The target is molybdenum cofactor biosynthesis protein E from Bacilli: MYYLRISDEPLNVAELYAKLVDPKYGGIDMFVGTIRQWTGEIETERIVYSAYHPMAERQLEKLAEPIEQQGARVVIAHRTGELQLTEEAVFVGVAAAHRGDAFKWCQYLIDTLKQEVPIWKQEFDTDKVRWGE

The starting design is a 70-residue minibinder: DNDILLLIKFKIGKYKIKAHIMIEDDDDDIKIPIVLEIKDEETGDIELILIIIYRDDDGNIVVEVKNLNQ

This is the structural model for those sequences.
Amino acid sequence: MYYLRISDEPLNVAELYAKLVDPKYGGIDMFVGTIRQWTGEIETERIVYSAYHPMAERQLEKLAEPIEQQGARVVIAHRTGELQLTEEAVFVGVAAAHRGDAFKWCQYLIDTLKQEVPIWKQEFDTDKVRWGE
Amino acid sequence: DNDILLLIKFKIGKYKIKAHIMIEDDDDDIKIPIVLEIKDEETGDIELILIIIYRDDDGNIVVEVKNLNQ
């Protein structure tokens, strides 16, 4: 059973990881997106994430369902609201019987999430605001 | 579930547009939310527009439009 959450509460990475642990899985892969200070020469002061929740939540389910039907476990959490430097914005984790599927599906999920799910990032830099990818 | 999720991407001049469309499998109701992400590639600005198409209690088709940028 997958776990999917979009929330303005801070992520608890240890708790999210714990949801992936099960004796039937021999490989866990995870990606944690955090807020970094520099994008090239641009200094980021703070970041705001927003989402259209009804569509975003459903779309995450559609991404997770086929992977879970193949016997893997999917955990996805995305934070919304204002984040400070180093805070966690997104967690994507996959547990599978073997590491190859865990790596493949975890990368697929984070890449597809960033391209297809209606979650947006506004970066407030020292002198300007820009929309991030 | 049998919900249909579509993502349509295209460009018109300086604008890169993504349209997120969801058609919900709700037996008795028509409800189609559409989120338009309109990016001005010269400035980097993004306008987010929510369009909801649904049938009201009287059976009329209603289109509501909201700017999500507020």
């Amino acid at each position: 059973m997958y776990y999917l959450r979009i929330s303005d509460e801070p992520l608890n990475v240890a708790e999210l990881y714990a949801k992936l642990v099960d004796p039937k899985y021999g490989g866990i892969d995870m990606f944690v997106g955090t807020i970094r200070q520099w994008t090239g020469e641009i200094e980021t002061e703070r970041i705001v994430y927003s989402a259209y929740h009804p569509m975003a939540e459903r779309q995450l389910e559609k991404l997770a369902e086929p992977i879970e039907q193949q016997g893997a476990r999917v955990v996805i959490a995305h934070r919304t609201g204002e984040l400070q430097l180093t805070e966690e914005a997104v967690f994507v984790g996959v547990a599978a019987a073997h590491r190859g599927d865990a790596f493949k599906w975890c990368q697929y999920l984070i890449d597809t999430l960033k391209q297809e799910v209606p979650i947006w990032k506004q970066e407030f830099d020292t002198d300007k605001v820009r929309w991030g990818e | 579930d049998n919900d249909i999720l579509l993502l349509i991407k295209f460009k018109i001049g300086k604008y890169k547009i993504k349209a997120h469309i969801m058609i919900e499998d709700d037996d008795d109701d028509i409800k189609i939310p559409i989120v338009l992400e309109i990016k001005d590639e010269e400035t980097g600005d993004i306008e987010l527009i929510l369009i909801i198409i649904y049938r009201d209690d009287d059976g009329n088709i209603v289109v509501e439009v909201k700017n999500l940028n507020q």

The site on the target combines helical residues (P54, M55, R58, Q59, K62, Q115 and E116), loop residues (Y52, V117 and P118) and the strand tryptophans W120 and W131. The binder faces it with four strands. Strand 1 lies against target R58, Q59, K62 and E116, strand 2 meets the area around target M55 and P118, and strands 3 and 4 cover the target's aromatic residues Y52, W120 and W131.

Each step makes one substitution in the template, meaning the best binder design so far. All structures and effects described here are computed predictions, assessed at the binding interface, and none has been measured.

The first step is E37H, in strand 3. The variant's predicted affinity for the target is lower than that of the template. E37 forms a hydrogen bond with target W120, whereas histidine only rests against that side chain. A carboxylate is a good acceptor for the indole NH of tryptophan, and ring contact apparently does not make up for losing the bond. E37 is kept.

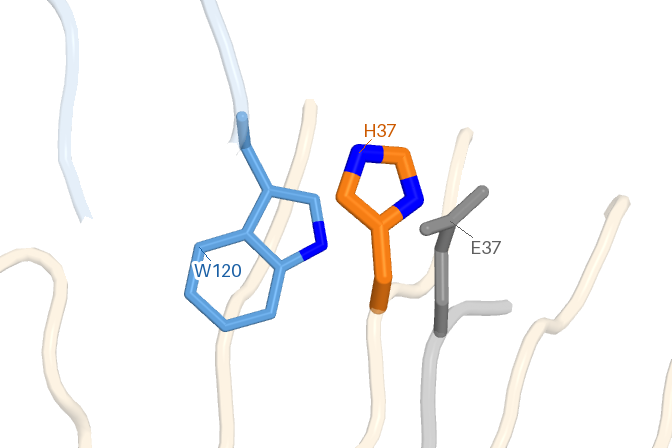
Close-up of E37H with target W120, showing the old side chain in gray, the new one in orange and the target in blue. Each close-up shows one of several predicted models, with close polar atoms joined by dashes; only those that persist from model to model count as bonds in the text.

With D3V, in strand 1, modelled affinity improves over the template. D3 makes a salt bridge with target R58 and a backbone hydrogen bond to target K62. Valine gives up both and lies against R58, which now pairs with binder E24. The gain may come from adding nonpolar contact with the long arginine side chain while another acid satisfies its charge, and valine is also well suited to a strand. D3V enters the template.

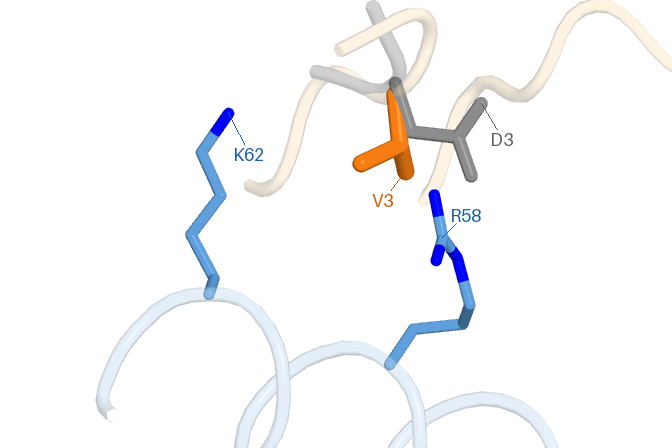
Close-up of D3V with target R58 and K62.

Variant L5F, further along strand 1, is predicted to behave as an improved binder. L5 sits against target R58, Q59 and K62, and phenylalanine keeps these contacts while also reaching target M55. Binder V3 meanwhile shifts from R58 to K62. The larger, flat ring probably covers this face of the helix more fully than leucine can. L5F is carried forward.

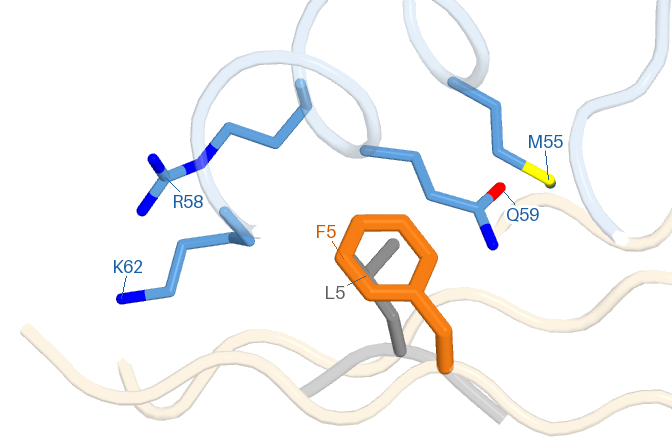
Close-up of L5F with target M55, R58, Q59 and K62.

The computed affinity of K39R, a strand 3 variant, stays about level with the template. K39 has no lasting contact with the target, and arginine only grazes target W131, G132 and E133. Such glancing contact at the rim of the site seems to add little, so lysine stays.

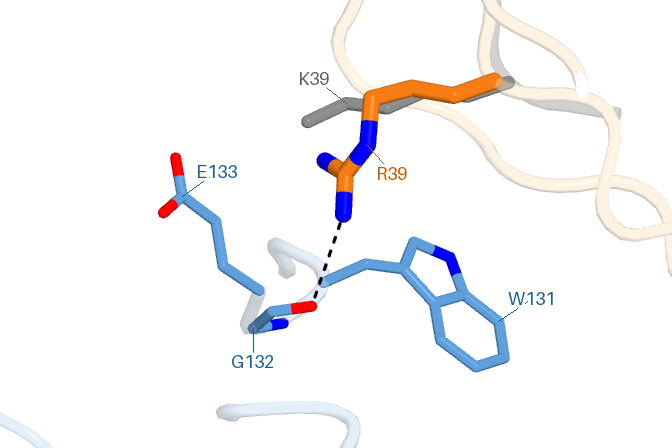
Close-up of K39R with target W131, G132 and E133.

Predicted affinity for I21V, in strand 2, is essentially unchanged. Isoleucine and valine both make only marginal contact with target M55, so shortening the side chain removes little from the interface. The template keeps I21.

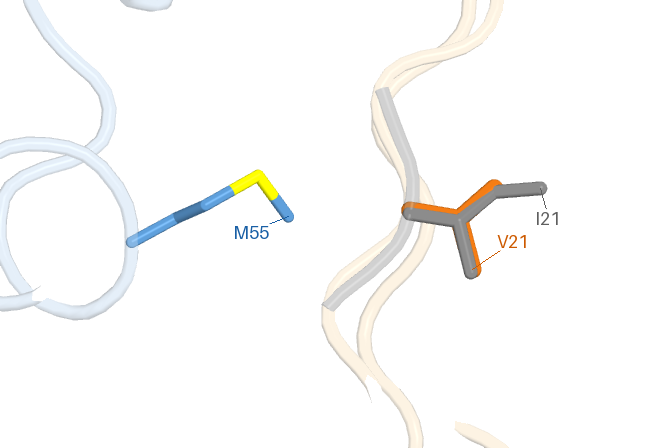
Close-up of I21V with target M55.

The next step, E37Q in strand 3, gives a lower predicted affinity than the template. Glutamine is close to glutamate in size, but it loses the hydrogen bond to target W120 and merely brushes that residue and target E133. Both histidine and glutamine can accept hydrogen bonds in principle, yet neither bonds to W120 here, which suggests that the charged carboxylate is what secures the interaction. E37 again remains.

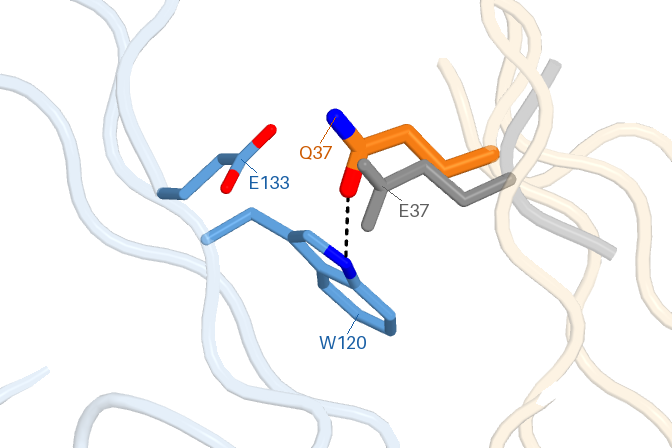
Close-up of E37Q with target W120 and E133.

With P33H, also in strand 3, computed affinity improves over the template. Proline lies against target Y52 and M55. Histidine gives up M55 but stays against Y52 and adds a hydrogen bond to it, while binder V3 regains contact with target R58. The likely benefit is that an imidazole can engage both the ring and the hydroxyl of a tyrosine, whereas the proline side chain offers only nonpolar surface. P33H joins D3V and L5F in the template.

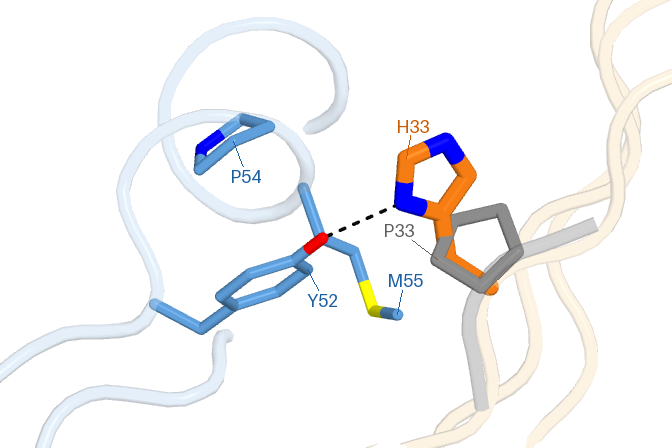
Close-up of P33H with target Y52, P54 and M55.

Variant L48I, in strand 4, is modelled as a compromised binder. Isoleucine touches target W120 as leucine does, but its neighbors change: binder V35 loses contact with W120, and binder E37 loses its hydrogen bond to it. New contacts, of binder L68 with W120 and a salt bridge from binder D1 to target R58, do not compensate. Branching closer to the backbone seems to disturb the fit around the tryptophan, and L48 is retained.

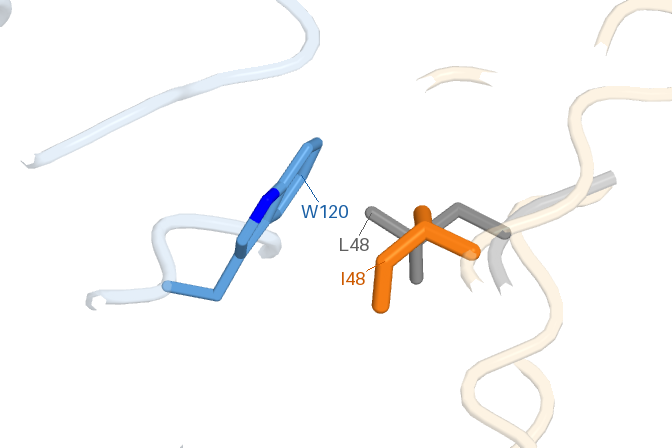
Close-up of L48I with target W120.

K39R is tried again on the updated template, and its expected affinity stays about level. Where lysine has no stable partner, arginine now donates a hydrogen bond to the backbone of target G132. A bond at the edge of a site competes with water and restrains a flexible side chain, which may explain why it brings no clear gain. The substitution is not adopted.

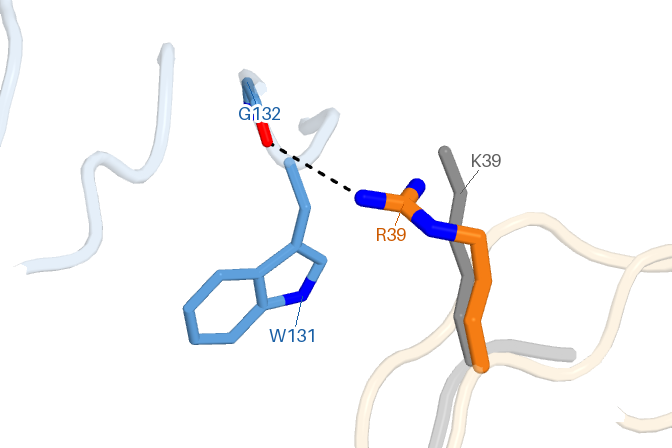
Close-up of K39R with target W131 and G132.

Predicted affinity for D57K, in a binder loop, stays about the same. Neither aspartate nor lysine is in steady contact with the target, so even a reversal of charge appears to matter little at this position. The template is unchanged.

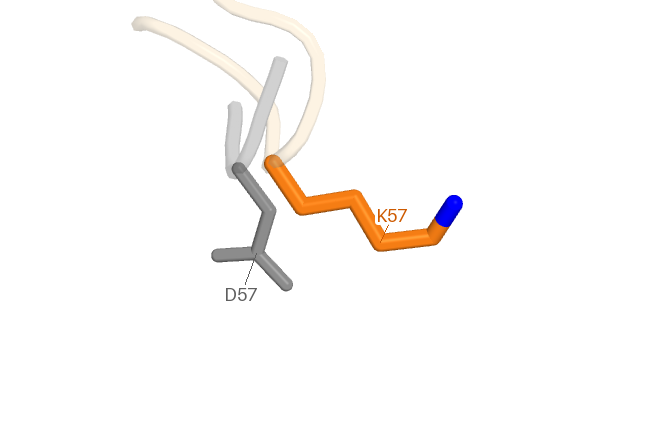
Close-up of D57K, with no target residue near enough to be drawn.

For I46V, in strand 4, modelled affinity is about the same as that of the template. Both side chains rest against target W131. Valine is smaller but still nonpolar and branched, which seems sufficient for this contact with the indole. With no advantage to the change, I46 stays.

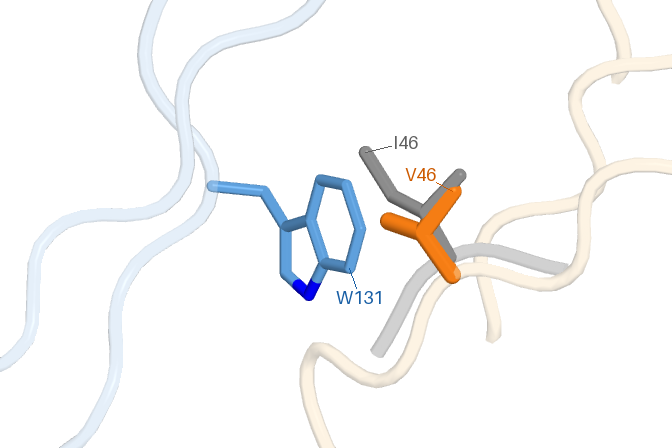
Close-up of I46V with target W131.

With L50Q, in the same strand, predicted affinity is diminished versus the template. Leucine lies against target Y52, and glutamine keeps that contact while adding a hydrogen bond to the tyrosine. The new bond probably fails to repay the loss of nonpolar surface and the cost of stripping water from an amide. A hydrogen bond to Y52 thus accompanies a gain at binder position 33 and a loss at position 50, where leucine is kept.

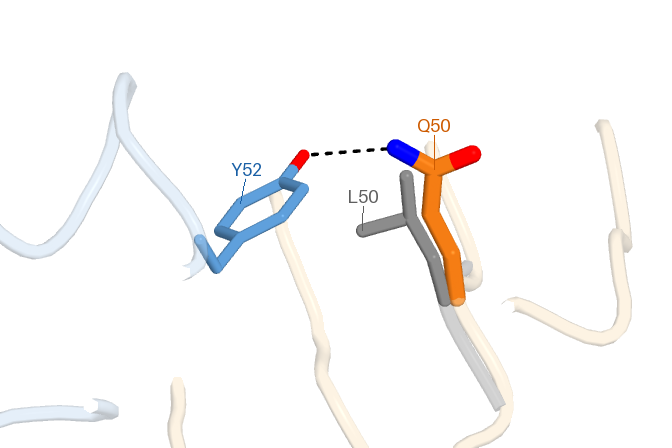
Close-up of L50Q with target Y52.

Variant I46S, in strand 4, is predicted to behave as a weaker binder than the template. Serine still touches target W131, so the identity of the partner does not explain the loss. Since valine is tolerated here, the likely requirement is a hydrophobic surface against the indole, which a small hydroxyl-bearing side chain supplies poorly. I46 remains.

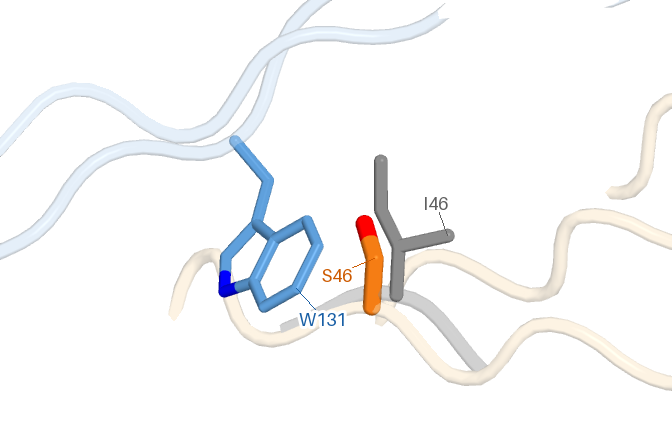
Close-up of I46S with target W131.

The computed affinity of K9R, in strand 1, holds roughly level with the template. K9 makes no persistent contact, and arginine only skims target Q115. A salt bridge also appears between binder D1 and target R58, without evident benefit. K9R is not carried forward.

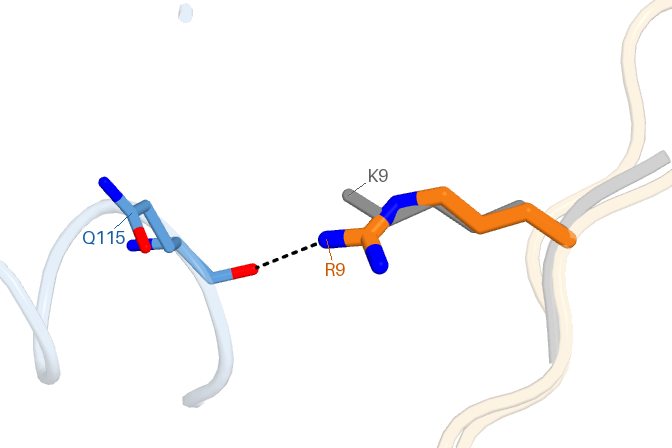
Close-up of K9R with target Q115.

Predicted affinity for K16R, in strand 2, is much the same as for the template. Neither residue settles against the target, and the positive charge is conserved, so the interface has little reason to respond. K16 is kept.

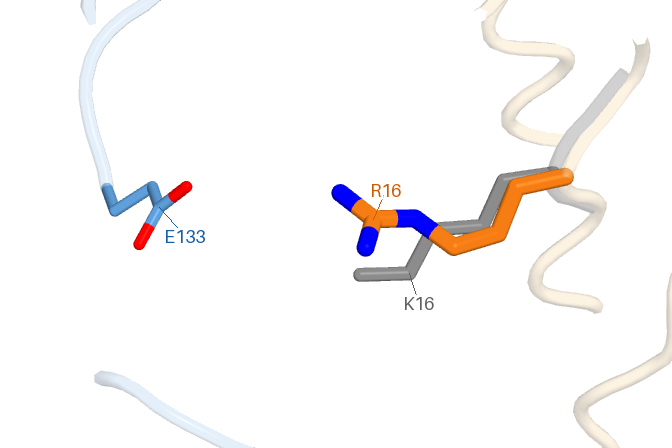
Close-up of K16R with target E133.

The L7I variant, in strand 1, has a modelled affinity similar to that of the template. Isoleucine takes over leucine's contact with target E116, and binder K18 gains a hydrogen bond to the backbone of target Q115 with no clear net effect. The exchange that is unfavorable at binder position 48 is tolerated here, perhaps because it costs no neighboring contact. The template retains L7.

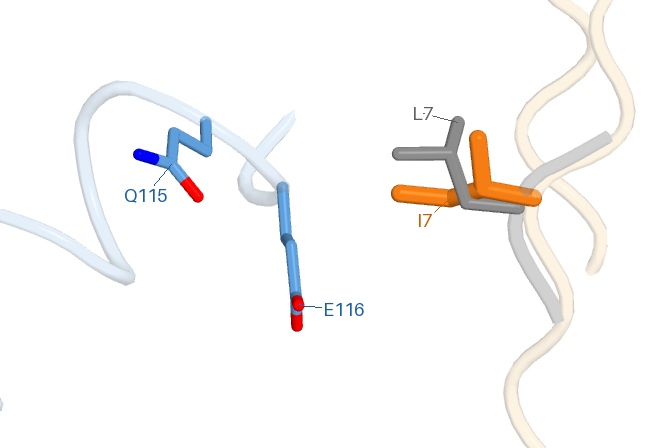
Close-up of L7I with target Q115 and E116.

With L50K, in strand 4, computed affinity is diminished versus the template. Lysine lies against target Y52 as leucine does, but it replaces a branched hydrocarbon with a flexible, charged chain. Taken with L50Q, this suggests that the position needs nonpolar bulk and that simply reaching the tyrosine is not enough. L50 stays.

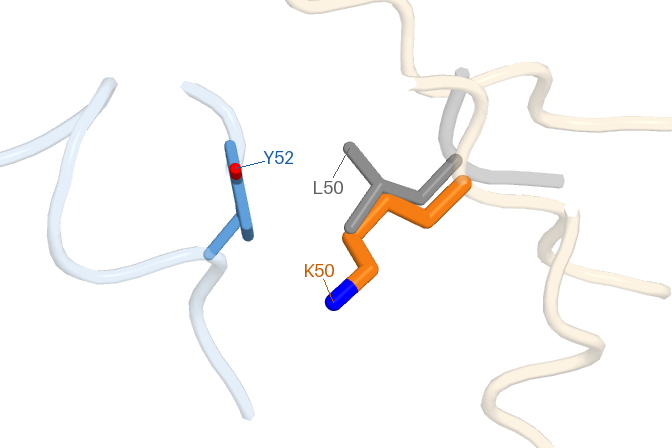
Close-up of L50K with target Y52.

Variant V35F, in strand 3, is predicted to be a severely compromised binder relative to the template. Valine contacts both target Y52 and W120. Phenylalanine keeps W120 but trades Y52 for target P118, and the hydrogen bond from binder E37 to W120 disappears. Binder H20 gains packing against target E116 and binder D1 pairs with target R58, but the loss is still large. The ring is probably too bulky for this central position and, like L48I, upsets the arrangement around W120. V35 is retained.

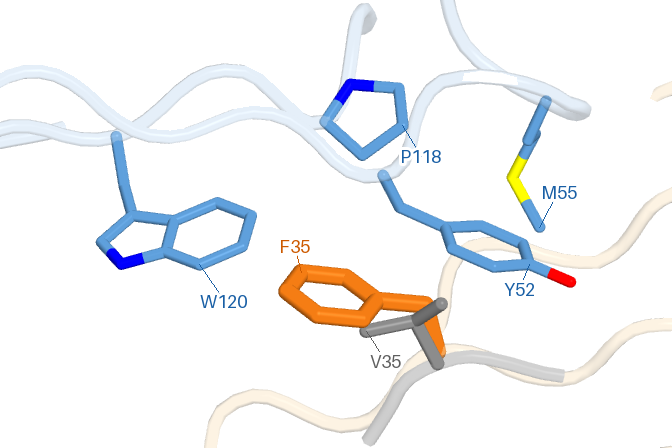
Close-up of V35F with target Y52, M55, P118 and W120.

Predicted affinity for H20W, in strand 2, goes down. Histidine sits against target M55 and P118 and forms a hydrogen bond with the backbone of target E116. Tryptophan preserves all of this and also reaches target W120, so the contacts do not account for the decline. Crowding by the larger ring is one possibility. The template keeps H20.

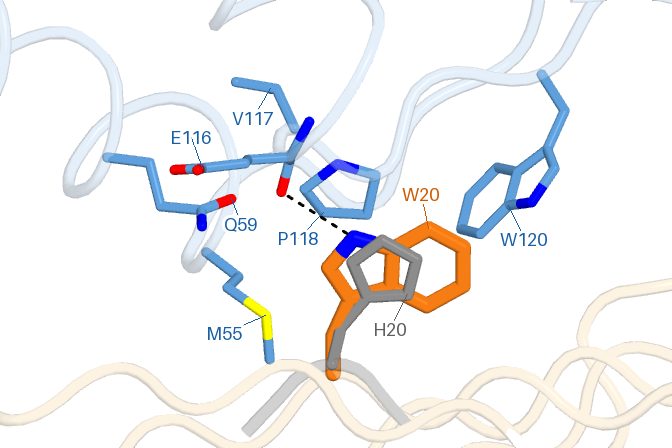
Close-up of H20W with target M55, Q59, E116, V117, P118 and W120.

The best design overall carries D3V, L5F and P33H. Its predicted binding is far better than that of the starting design, and its interface is modelled with confidence.

Its sequence is: DNVIFLLIKFKIGKYKIKAHIMIEDDDDDIKIHIVLEIKDEETGDIELILIIIYRDDDGNIVVEVKNLNQ

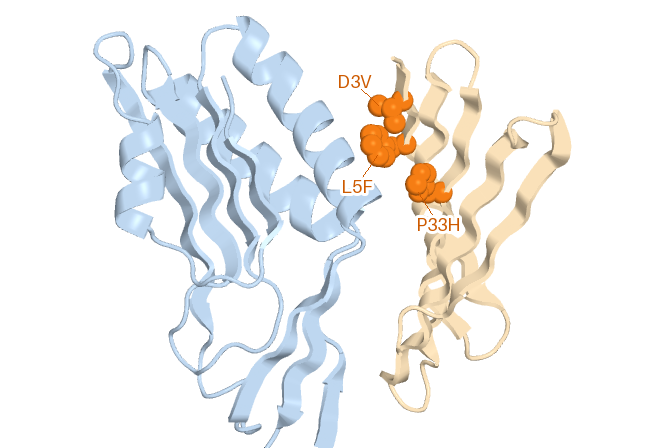
The whole final complex, with the target in pale blue, the binder in pale orange and the side chains that differ from the start as orange spheres.

Against this target, the predictions favor a largely nonpolar strand surface with a few well-placed hydrogen bonds. The target helix bearing M55, R58, Q59 and K62 is best covered by hydrophobic binder residues, with valine at position 3 and an aromatic ring at position 5, alongside M22, which is not varied. Target Y52 favors a histidine at binder position 33 that both touches it and bonds to it, together with a nonpolar leucine at position 50. Target W120 is best served by a compact valine at binder position 35, a carboxylate at 37 and leucine at 48. Histidine is preferred to tryptophan at binder position 20, beside target M55, P118 and the E116 backbone. There is more latitude at binder position 46, where isoleucine or valine suits target W131, and at position 7, where leucine or isoleucine suits target E116.

The predictions disfavor added bulk at binder position 20 and especially at 35, polar or charged replacements for L50, serine in place of I46, and changes that cost the hydrogen bond between binder E37 and target W120. They are largely indifferent to the substitutions tried at binder positions 9, 16, 21, 39 and 57, and they give no reason to trade the fit around the target's aromatic residues for extra contacts at the rim.